The target is an archaeal MIP18 family-like domain-containing protein.

Target sequence: MNRLQKKLQRRLVKAMGNWQDPHMDKPLTDSTYVQAVNISEEGNVRIRYQPSRPHCPCCLIDARALRRHLSEIKGVVSLQLDIVDVPASERWSRLVND

Starting antibody Fv, numbered sequentially along each chain: VH: QVQLVQSGAEVKKPGSSVKVSCKASGGSSIVNVFSWVRQAPGQGLEWMGWIIVTLDKTNYAQKFQGRVIITADESSNTAYMELNSLKSEDTAVYYCAKNEFDEPTSPHSHSTLRPGIWGQGTMVTVSS VL: DIVLTQTPLSLPVSLGDQASISCRSSQSVVDSNGNYGFHWYLQKPGQSPKLLIYKVSNRASGVPDRFSGSGSGTDFTLKISRVEAEDLGVYFCSQVTYDSIITFGAGTKLELK

Here is the predicted structure of the unmutated complex.
């Protein structure tokens, strides 16, 4: 990773560590929820994310808020929150990243 | 402005089924959720379940699990509630409502949902 | 399951009175993040329910400021500072769990003496 990517990784880990969800018994950074983080040399970020409650409409709204929060981090050019391991994951991802 | 228009009143025999429709017009929402709530004559409100139209995902109140089927047609923005094995106790006004959400404003907040705009109600009478 | 208990079930008033309606939940309706999924609805005679107060204390659009909501934990109150004829009807408290399960109180009928 270059210098920008290392900075963004630290900022993302900190931001995700501060994120609280009442359904989670582990921090958001646990591999249960955030399964992969990919950062390009330019600052384009892709995160593979499994929501805590895939059967709950509030989790869709909360995931959209998470994506917006992380996308505002200094140095992030773009951020994609790929929803994985839930039914209709592609539709979830479209709604979250809209 | 969102408006919800429900299908007309029905009279049913015990053991039959009923399917009530609820068409939404106006407004838009990225998370499109309908709730179904019933009210027996002179009684309070009883939530039956909801559907997330855009995900085709349902959740039912435990009391109705196995008897209620909630569906939707995304293209017509119409939700349906089907209640099977009707009994006289199922005589009620059946409401649809479109759920509202508050987006979180901080990492420590969590969105909540609530029935917002309600349809006019559909009277279903179950009599022998 | 969260049970909501409203008191009183019937509240006779004269126009211009103050009115106070209580709702108690069987469990806390605040989550570990301090969020409340607690709401009030008014159903006027012959009408569908309408949202009155959301998230404990926020008035819905078009709701007069004579209506106020308060409470925390398990105890919630709706107050009407000066009852008007259009306020008559049945008031329901409602809660939503983290899993988006909705329950309602039994209702309080606000009616003229």
């Amino acid at each position: 990773m270059n210098r920008l990517q290392k900075k963004l990784q630290r900022r993302l880990v900190k931001a995700m560590g501060n994120w609280q969800d009442p359904h989670m018994d582990k921090p958001l950074t646990d591999s249960t929820y955030v399964q992969a983080v990919n950062i390009s040399e330019e600052g384009n970020v892709r995160i593979r994310y499994q929501p805590s409650r895939p059967h709950c409409p509030c989790c869709l709204i909360d995931a959209r808020a998470l994506r917006r929060h992380l996308s505002e981090i200094k140095g992030v050019v773009s951020l994609q929150l790929d929803i994985v391991d839930v039914p209709a994951s592609e539709r979830w991802s479209r709604l979250v990243n809209d | 402005q969102v408006q919800l228009v429900q299908s007309g009143a029905e009279v049913k025999k015990p053991g039959s089924s009923v399917k009530v429709s609820c068409k939404a017009s106006g407004g838009s929402s990225i998370v499109n959720v309908f709730s179904w709530v019933r009210q027996a004559p002179g009684q309070g409100l009883e939530w039956m379940g909801w559907i997330i139209v855009t995900l085709d995902k349902t959740n039912y109140a435990q009391k109705f699990q196995g008897r209620v089927i909630i569906t939707a047609d995304e293209s017509s923005n119409t939700a349906y509630m089907e209640l099977n094995s009707l009994k006289s106790e199922d005589t009620a006004v059946y409401y649809c409502a479109k759920n509202e959400f508050d987006e979180p404003t901080s990492p420590h907040s969590h969105s909540t949902l609530r029935p917002g705009i309600w349809g006019q109600g559909t009277m279903v009478t179950v009599s022998s | 399951d969260i049970v909501l208990t409203q008191t009183p079930l019937s509240l006779p008033v004269s126009l211009g009175d103050q009115a106070s309606i209580s709702c108690r939940s069987s469990q806390s309706v605040v989550d570990s993040n301090g969020n409340y999924g607690f709401h009030w609805y008014l159903q006027k005679p012959g009408q569908s329910p309408k949202l009155l107060i959301y998230k404990v204390s926020n008035r819905a659009s078009g709701v007069p400021d004579r209506f106020s909501g308060s409470g925390s934990g398990t105890d919630f109150t709706l107050k009407i500072s000066r009852v008007e004829a259009e306020d008559l009807g049945v008031y329901f408290c409602s809660q939503v769990t983290y899993d988006s399960i909705i329950t309602f109180g039994a209702g309080t009928k606000l009616e003229l003496k």

All structures and binding outcomes here are computed, and none has been measured.

## Heavy S28T/R114H/G116F

The heavy-chain variant S28T/R114H/G116F is predicted to be neutral, so the starting design stays. Position 28 lies in CDR-H1 and the other two in CDR-H3, and none makes steady contact with the target before or after mutation. That distance from the action may explain why even swapping glycine for phenylalanine is tolerated.

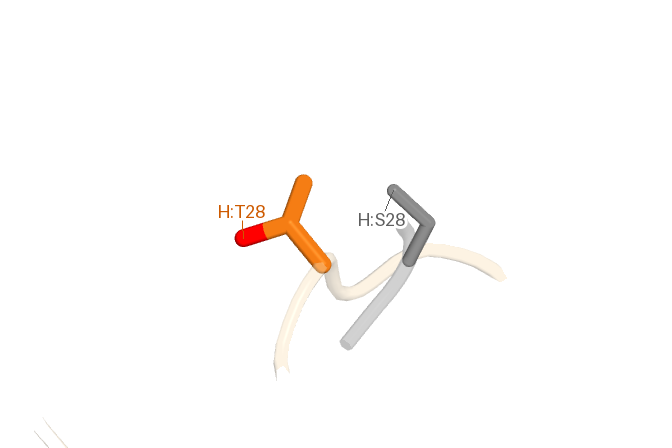
Heavy S28T, with the old side chain in gray and the new in orange; target residues, blue in the close-ups, are too distant to appear here. Dashes in these pictures mark polar contacts in a single prediction; the description keeps to bonds found in a majority of the models.

## Heavy I52Y/P104L

Predicted affinity is lower with heavy I52Y/P104L. In the starting design, Ile52 of CDR-H2 rests against target Pro57, while Pro104 of CDR-H3 meets target Asp62 and Ala65. The variant cannot be placed reliably, so its contacts are unknown. A bulky, polar tyrosine or the loss of proline's rigidity could be responsible.

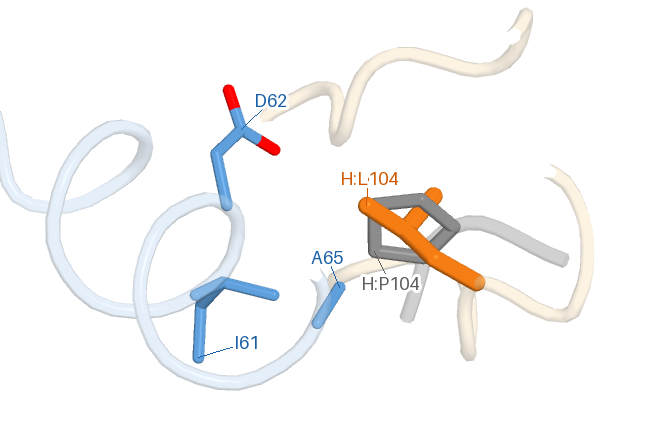
Heavy P104L beside target Ile61, Asp62 and Ala65.

## Heavy V31D/K57R

Heavy V31D/K57R leaves predicted affinity about the same and is set aside. In CDR-H1, Val31 touches target Leu60 and Ile61, whereas Asp31 forms a salt bridge with target Arg64. The new ion pair may offset the lost hydrophobic contact. In CDR-H2, position 57 trades target His55 for Pro87.

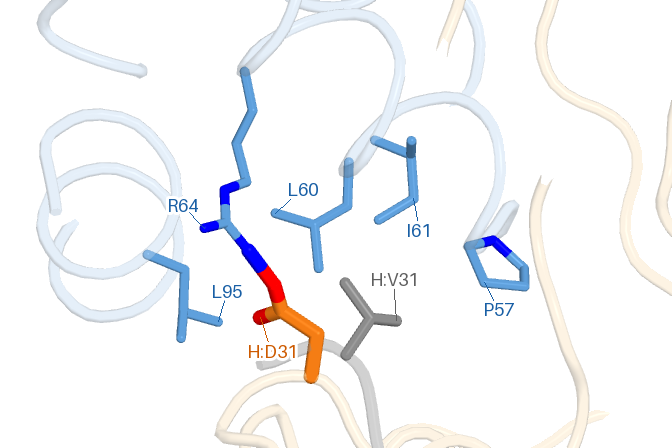
Heavy V31D near target Leu60, Ile61 and Arg64.

## Heavy I30R/S111R

The double mutation heavy I30R/S111R is predicted to be neutral and is not kept. Position 30 in CDR-H1 leaves target Arg64 for a salt bridge with target Asp98. In CDR-H3, Ser111 hydrogen-bonds to target Asp62 and the Cys58 backbone. Arg111 instead makes a salt bridge with Asp62 and bonds to the target's Gln20 backbone, perhaps replacing enough polar contact to break even.

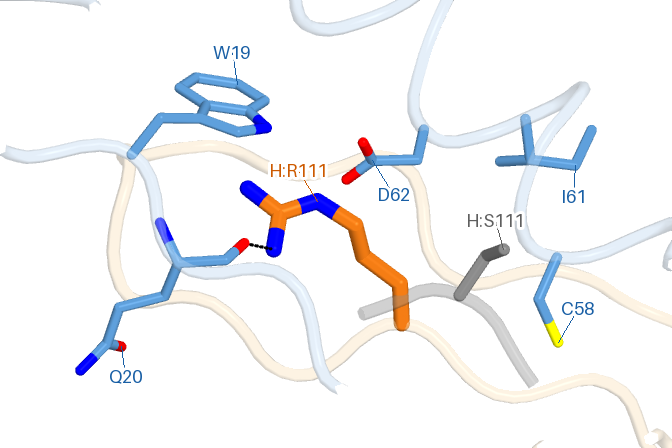
Heavy S111R among target Gln20, Cys58, Ile61 and Asp62.

## Heavy P107I and light Y98R

Combining heavy P107I with light Y98R is predicted to be deleterious. Heavy Pro107 in CDR-H3 lies against target Trp19 and shares a backbone hydrogen bond with target Gln20. Light Tyr98 in CDR-L3 covers target Pro22 and His23. Both mutations disturb the grip on one target loop, but no dependable binding pose emerges to show which matters more.

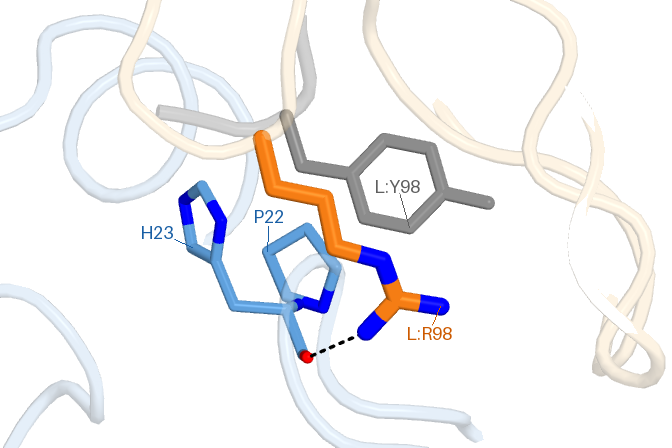
Light Y98R next to target Pro22 and His23.

## Heavy I52L and light N33D

With heavy I52L and light N33D, predicted affinity is higher, making this the best design so far. Leu52 keeps isoleucine's contact with target Pro57, and light Asp33 in CDR-L1 loses asparagine's faint touch on target Gln20 and Asp21. Elsewhere, heavy Glu103 gains a salt bridge with target Arg64. The contacts at the mutated positions do not explain the gain.

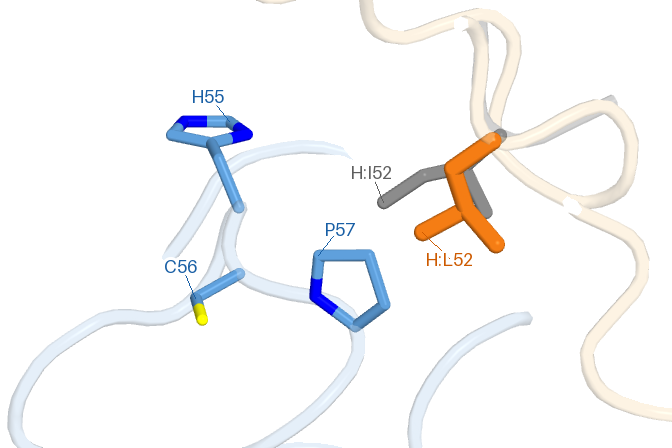
Heavy I52L beside target His55, Cys56 and Pro57.

## Heavy S111Y and light Y98N

Heavy S111Y together with light Y98N is predicted to be strongly deleterious, and the variant has no trustworthy pose. Tyrosine may be too bulky for the spot where serine bonds to target Cys58 and Asp62. Asparagine also offers little nonpolar surface to target Pro22, so either mutation could be at fault.

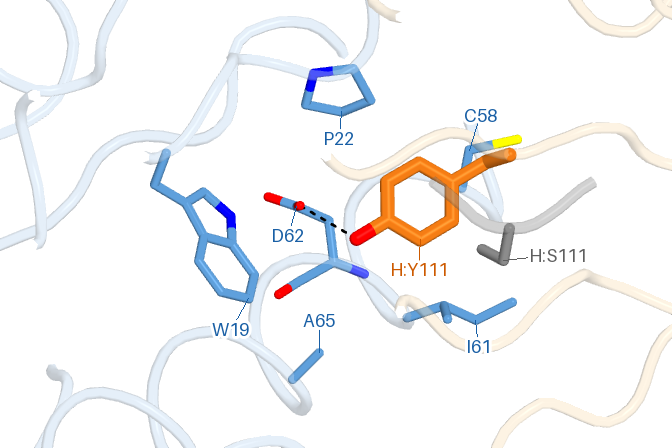
Heavy S111Y near target Cys58, Ile61 and Asp62.

## Heavy I30V/H108Y

Predicted affinity barely moves with heavy I30V/H108Y, and neither mutation is kept. The shorter Val30 still reaches target Arg64 but no longer Leu95 or Asp98. In CDR-H3, Tyr108 settles against target Asn18 and Gln20, which histidine only grazes. The loss and gain may cancel.

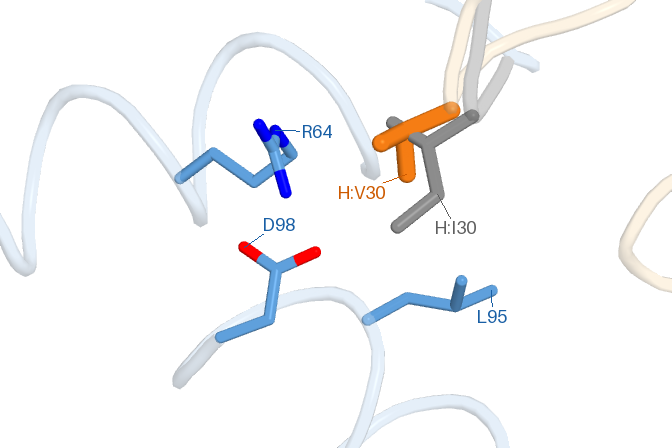
Heavy I30V with target Arg64, Leu95 and Asp98.

## Heavy L52A/K57R

Heavy L52A/K57R is predicted to be neutral, leaving the best design so far in place. Ala52 still touches target Pro57, and Arg57 stays against target His55 as lysine does. Heavy Val31 and Leu55 also come into contact with Pro57, possibly compensating for the smaller side chain.

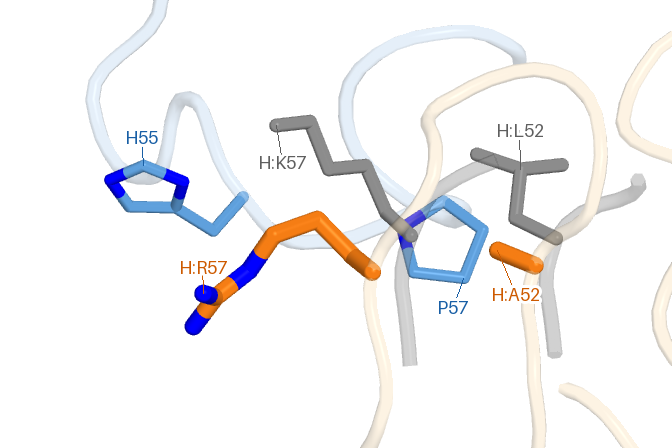
Heavy L52A/K57R beside target His55 and Pro57.

## Heavy I30K/T54E

The heavy I30K/T54E variant is predicted to be beneficial, and both mutations are carried forward. Lys30 gives up isoleucine's contacts with target Arg64 and Leu95 and forms a salt bridge with target Asp98. In CDR-H2, Glu54 preserves threonine's backbone hydrogen bond to target Arg91 and picks up Leu95. The charge pairing plausibly helps, though Arg30 makes it too in a neutral variant.

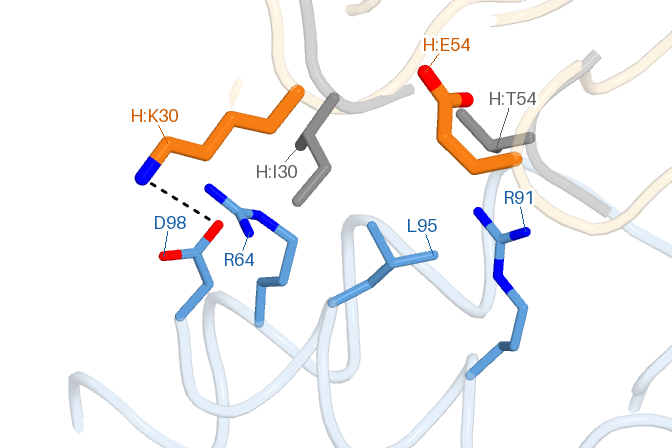
Heavy I30K/T54E near target Arg64, Arg91, Leu95 and Asp98.

## Light V30P/Y98L

Light V30P/Y98L gives higher predicted affinity and becomes the best design so far. Position 30 in CDR-L1 has no steady target contact with either residue. Leu98 keeps tyrosine's contact with target Pro22, and its backbone hydrogen-bonds to target His23. A nonpolar side chain may suffice here without an aromatic ring, although Pro30 could contribute by stiffening its loop.

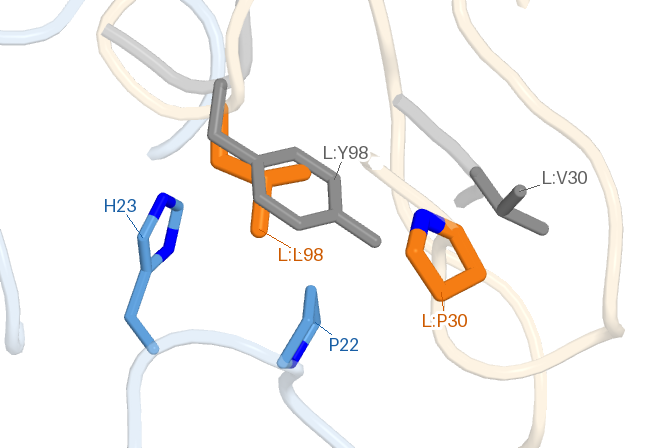
Light V30P/Y98L with target Pro22 and His23.

## Heavy L52M/S111R/L113V

Predicted affinity falls with heavy L52M/S111R/L113V. Met52 retains target Pro57 and Leu60 and adds Cys56, while Val113 in CDR-H3 keeps Pro57. Arg111 touches target Ile61 and Asp62 but loses serine's hydrogen bonds, this time without a salt bridge in exchange. That uncompensated loss is a plausible cause.

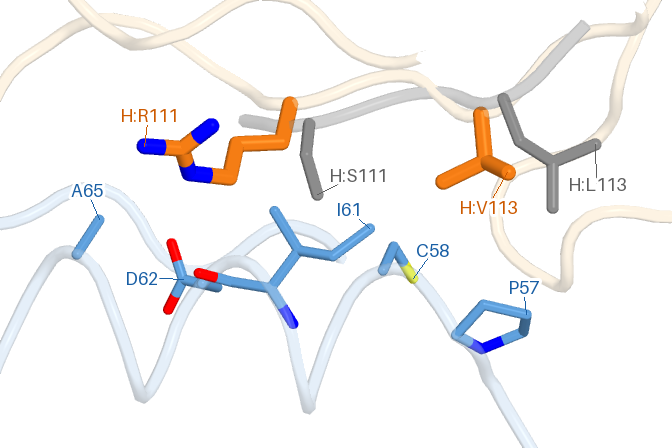
Heavy S111R/L113V near target Pro57, Cys58, Ile61 and Asp62.

## Heavy V31L/P107Y

Heavy V31L/P107Y is predicted to be deleterious. Leu31 keeps target Leu60 but exchanges Ile61 for Arg64. Like proline, Tyr107 contacts target Asn18, Trp19 and His69, yet the backbone hydrogen bond with Gln20 disappears, as does heavy Ser111's bond to target Cys58. Proline may hold CDR-H3 in the shape these bonds need.

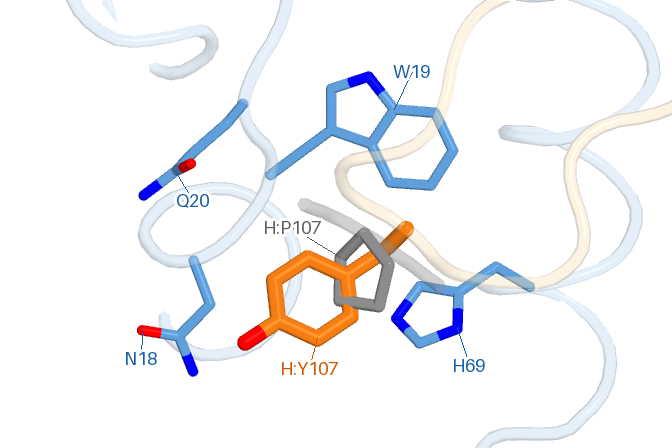
Heavy P107Y among target Asn18, Trp19, Gln20 and His69.

## Heavy L55W/P107T and light S32G

Heavy L55W/P107T plus light S32G lowers predicted affinity. In CDR-H2, Trp55 keeps target Trp92 and Leu95 while swapping Arg91 for Leu60. Thr107 only brushes the target and lacks the bond to Gln20, and light Gly32 in CDR-L1 drops an already marginal contact. Losing proline is again a suspect, though it is never tested alone.

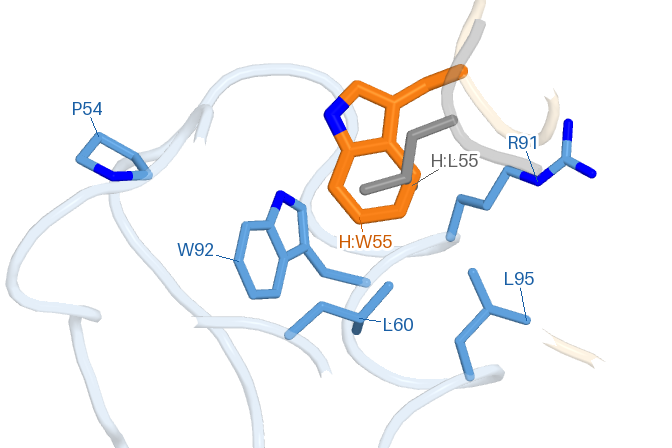
Heavy L55W near target Leu60, Arg91, Trp92 and Leu95.

## Heavy F101V and light S100V

The pairing of heavy F101V and light S100V is predicted to be neutral and is not adopted. In CDR-H3, Val101 holds target Ile61 but loses Pro57. Heavy Leu113 gains target Cys58 and Ile61, perhaps filling in for the missing ring. Light position 100 in CDR-L3 stays at the fringe of the interface.

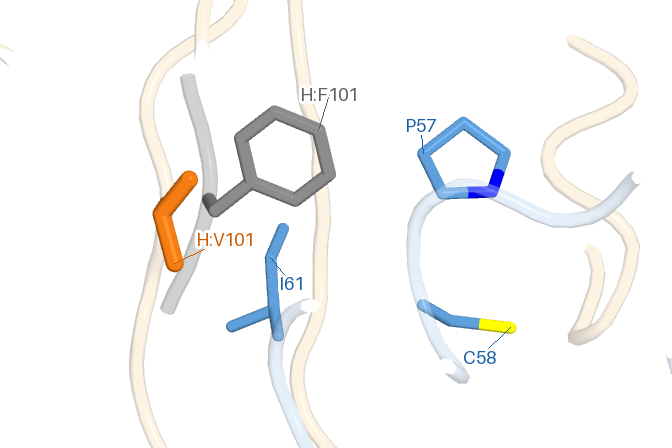
Heavy F101V beside target Pro57, Cys58 and Ile61.

## Heavy S111I and light S32M

Predicted affinity is much lower with heavy S111I and light S32M. Light Met32, like the serine before it, scarcely reaches the target. Heavy Ile111 sits against target Cys58, Ile61 and Asp62, but its side chain cannot hydrogen-bond. Covering an aspartate with hydrocarbon while removing its polar partner is the likelier cost.

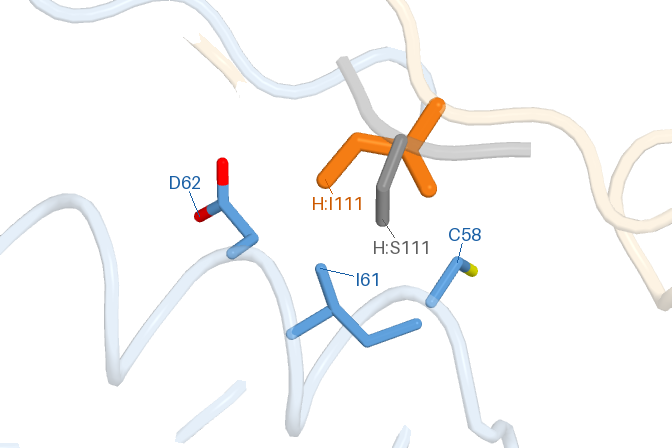
Heavy S111I against target Cys58, Ile61 and Asp62.

## Heavy V31I/L52F/K57T

Heavy V31I/L52F/K57T is predicted to be beneficial, and all three mutations are kept. Ile31 maintains contact with target Leu60 and Ile61, and Phe52 with Pro57 and Leu60, so the larger side chains may cover this hydrophobic patch more fully. Thr57 stays against target His55 and adds a hydrogen bond to its backbone. Their individual contributions cannot be separated.

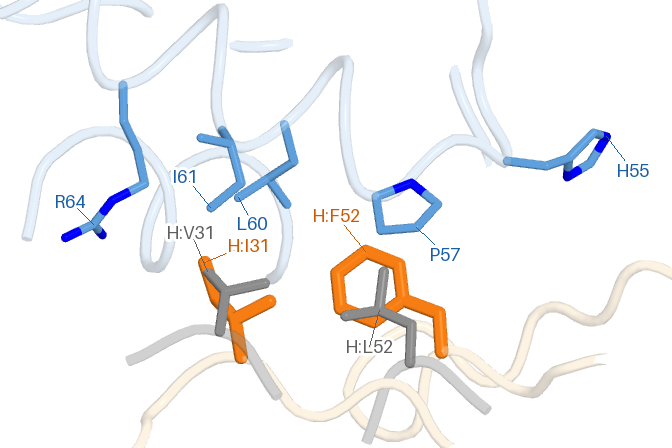
Heavy V31I/L52F near target Pro57, Leu60 and Ile61.

## What this target wants

The best design overall carries heavy I30K/V31I/I52F/T54E/K57T and light V30P/N33D/Y98L. Its predicted affinity is much higher than that of the starting design, with moderate confidence in the modelled interface.

Final sequence: VH: QVQLVQSGAEVKKPGSSVKVSCKASGGSSKINVFSWVRQAPGQGLEWMGWIFVELDTTNYAQKFQGRVIITADESSNTAYMELNSLKSEDTAVYYCAKNEFDEPTSPHSHSTLRPGIWGQGTMVTVSS VL: DIVLTQTPLSLPVSLGDQASISCRSSQSVPDSDGNYGFHWYLQKPGQSPKLLIYKVSNRASGVPDRFSGSGSGTDFTLKISRVEAEDLGVYFCSQVTLDSIITFGAGTKLELK

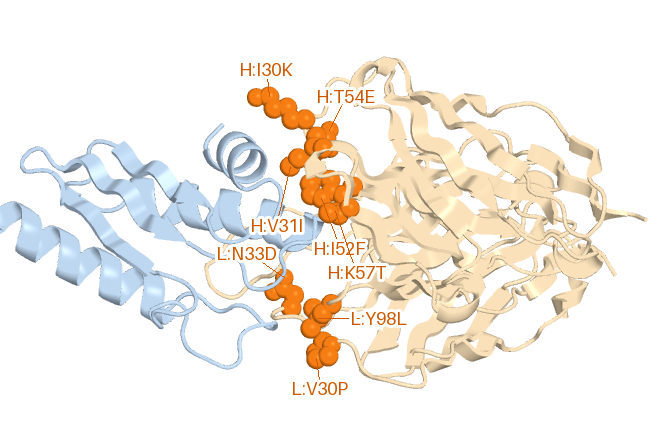
The final complex, with the target in pale blue, the binder in pale orange and the mutated side chains as orange spheres.

The predictions favor nonpolar cover for target Pro57, Cys58, Leu60 and Ile61, supplied by heavy Ile31, Val33, Trp50, Phe52, Phe101 and Leu113. Size alone is a poor guide, since variants with alanine at heavy 52 or valine at heavy 101 are neutral. Nearby, heavy Leu55 meets target Arg91 and Trp92, while light Leu98 suits target Pro22.

Around these patches, the favored design matches charges: heavy Lys30 with target Asp98, heavy Glu74 with target Arg91, and light Asp99 with target Arg53. It also offers hydrogen bonds, from heavy Thr57 to the target's His55 backbone and from heavy His110 and Ser111 to target Asp62.

Although every mutation is tested in combination, the predictions argue for keeping heavy Pro107, whose backbone bonds to target Gln20, and a small polar residue at heavy 111. They disfavor isoleucine or tyrosine at heavy 111, arginine or asparagine at light 98, and changes that leave target Asp62 short of polar partners.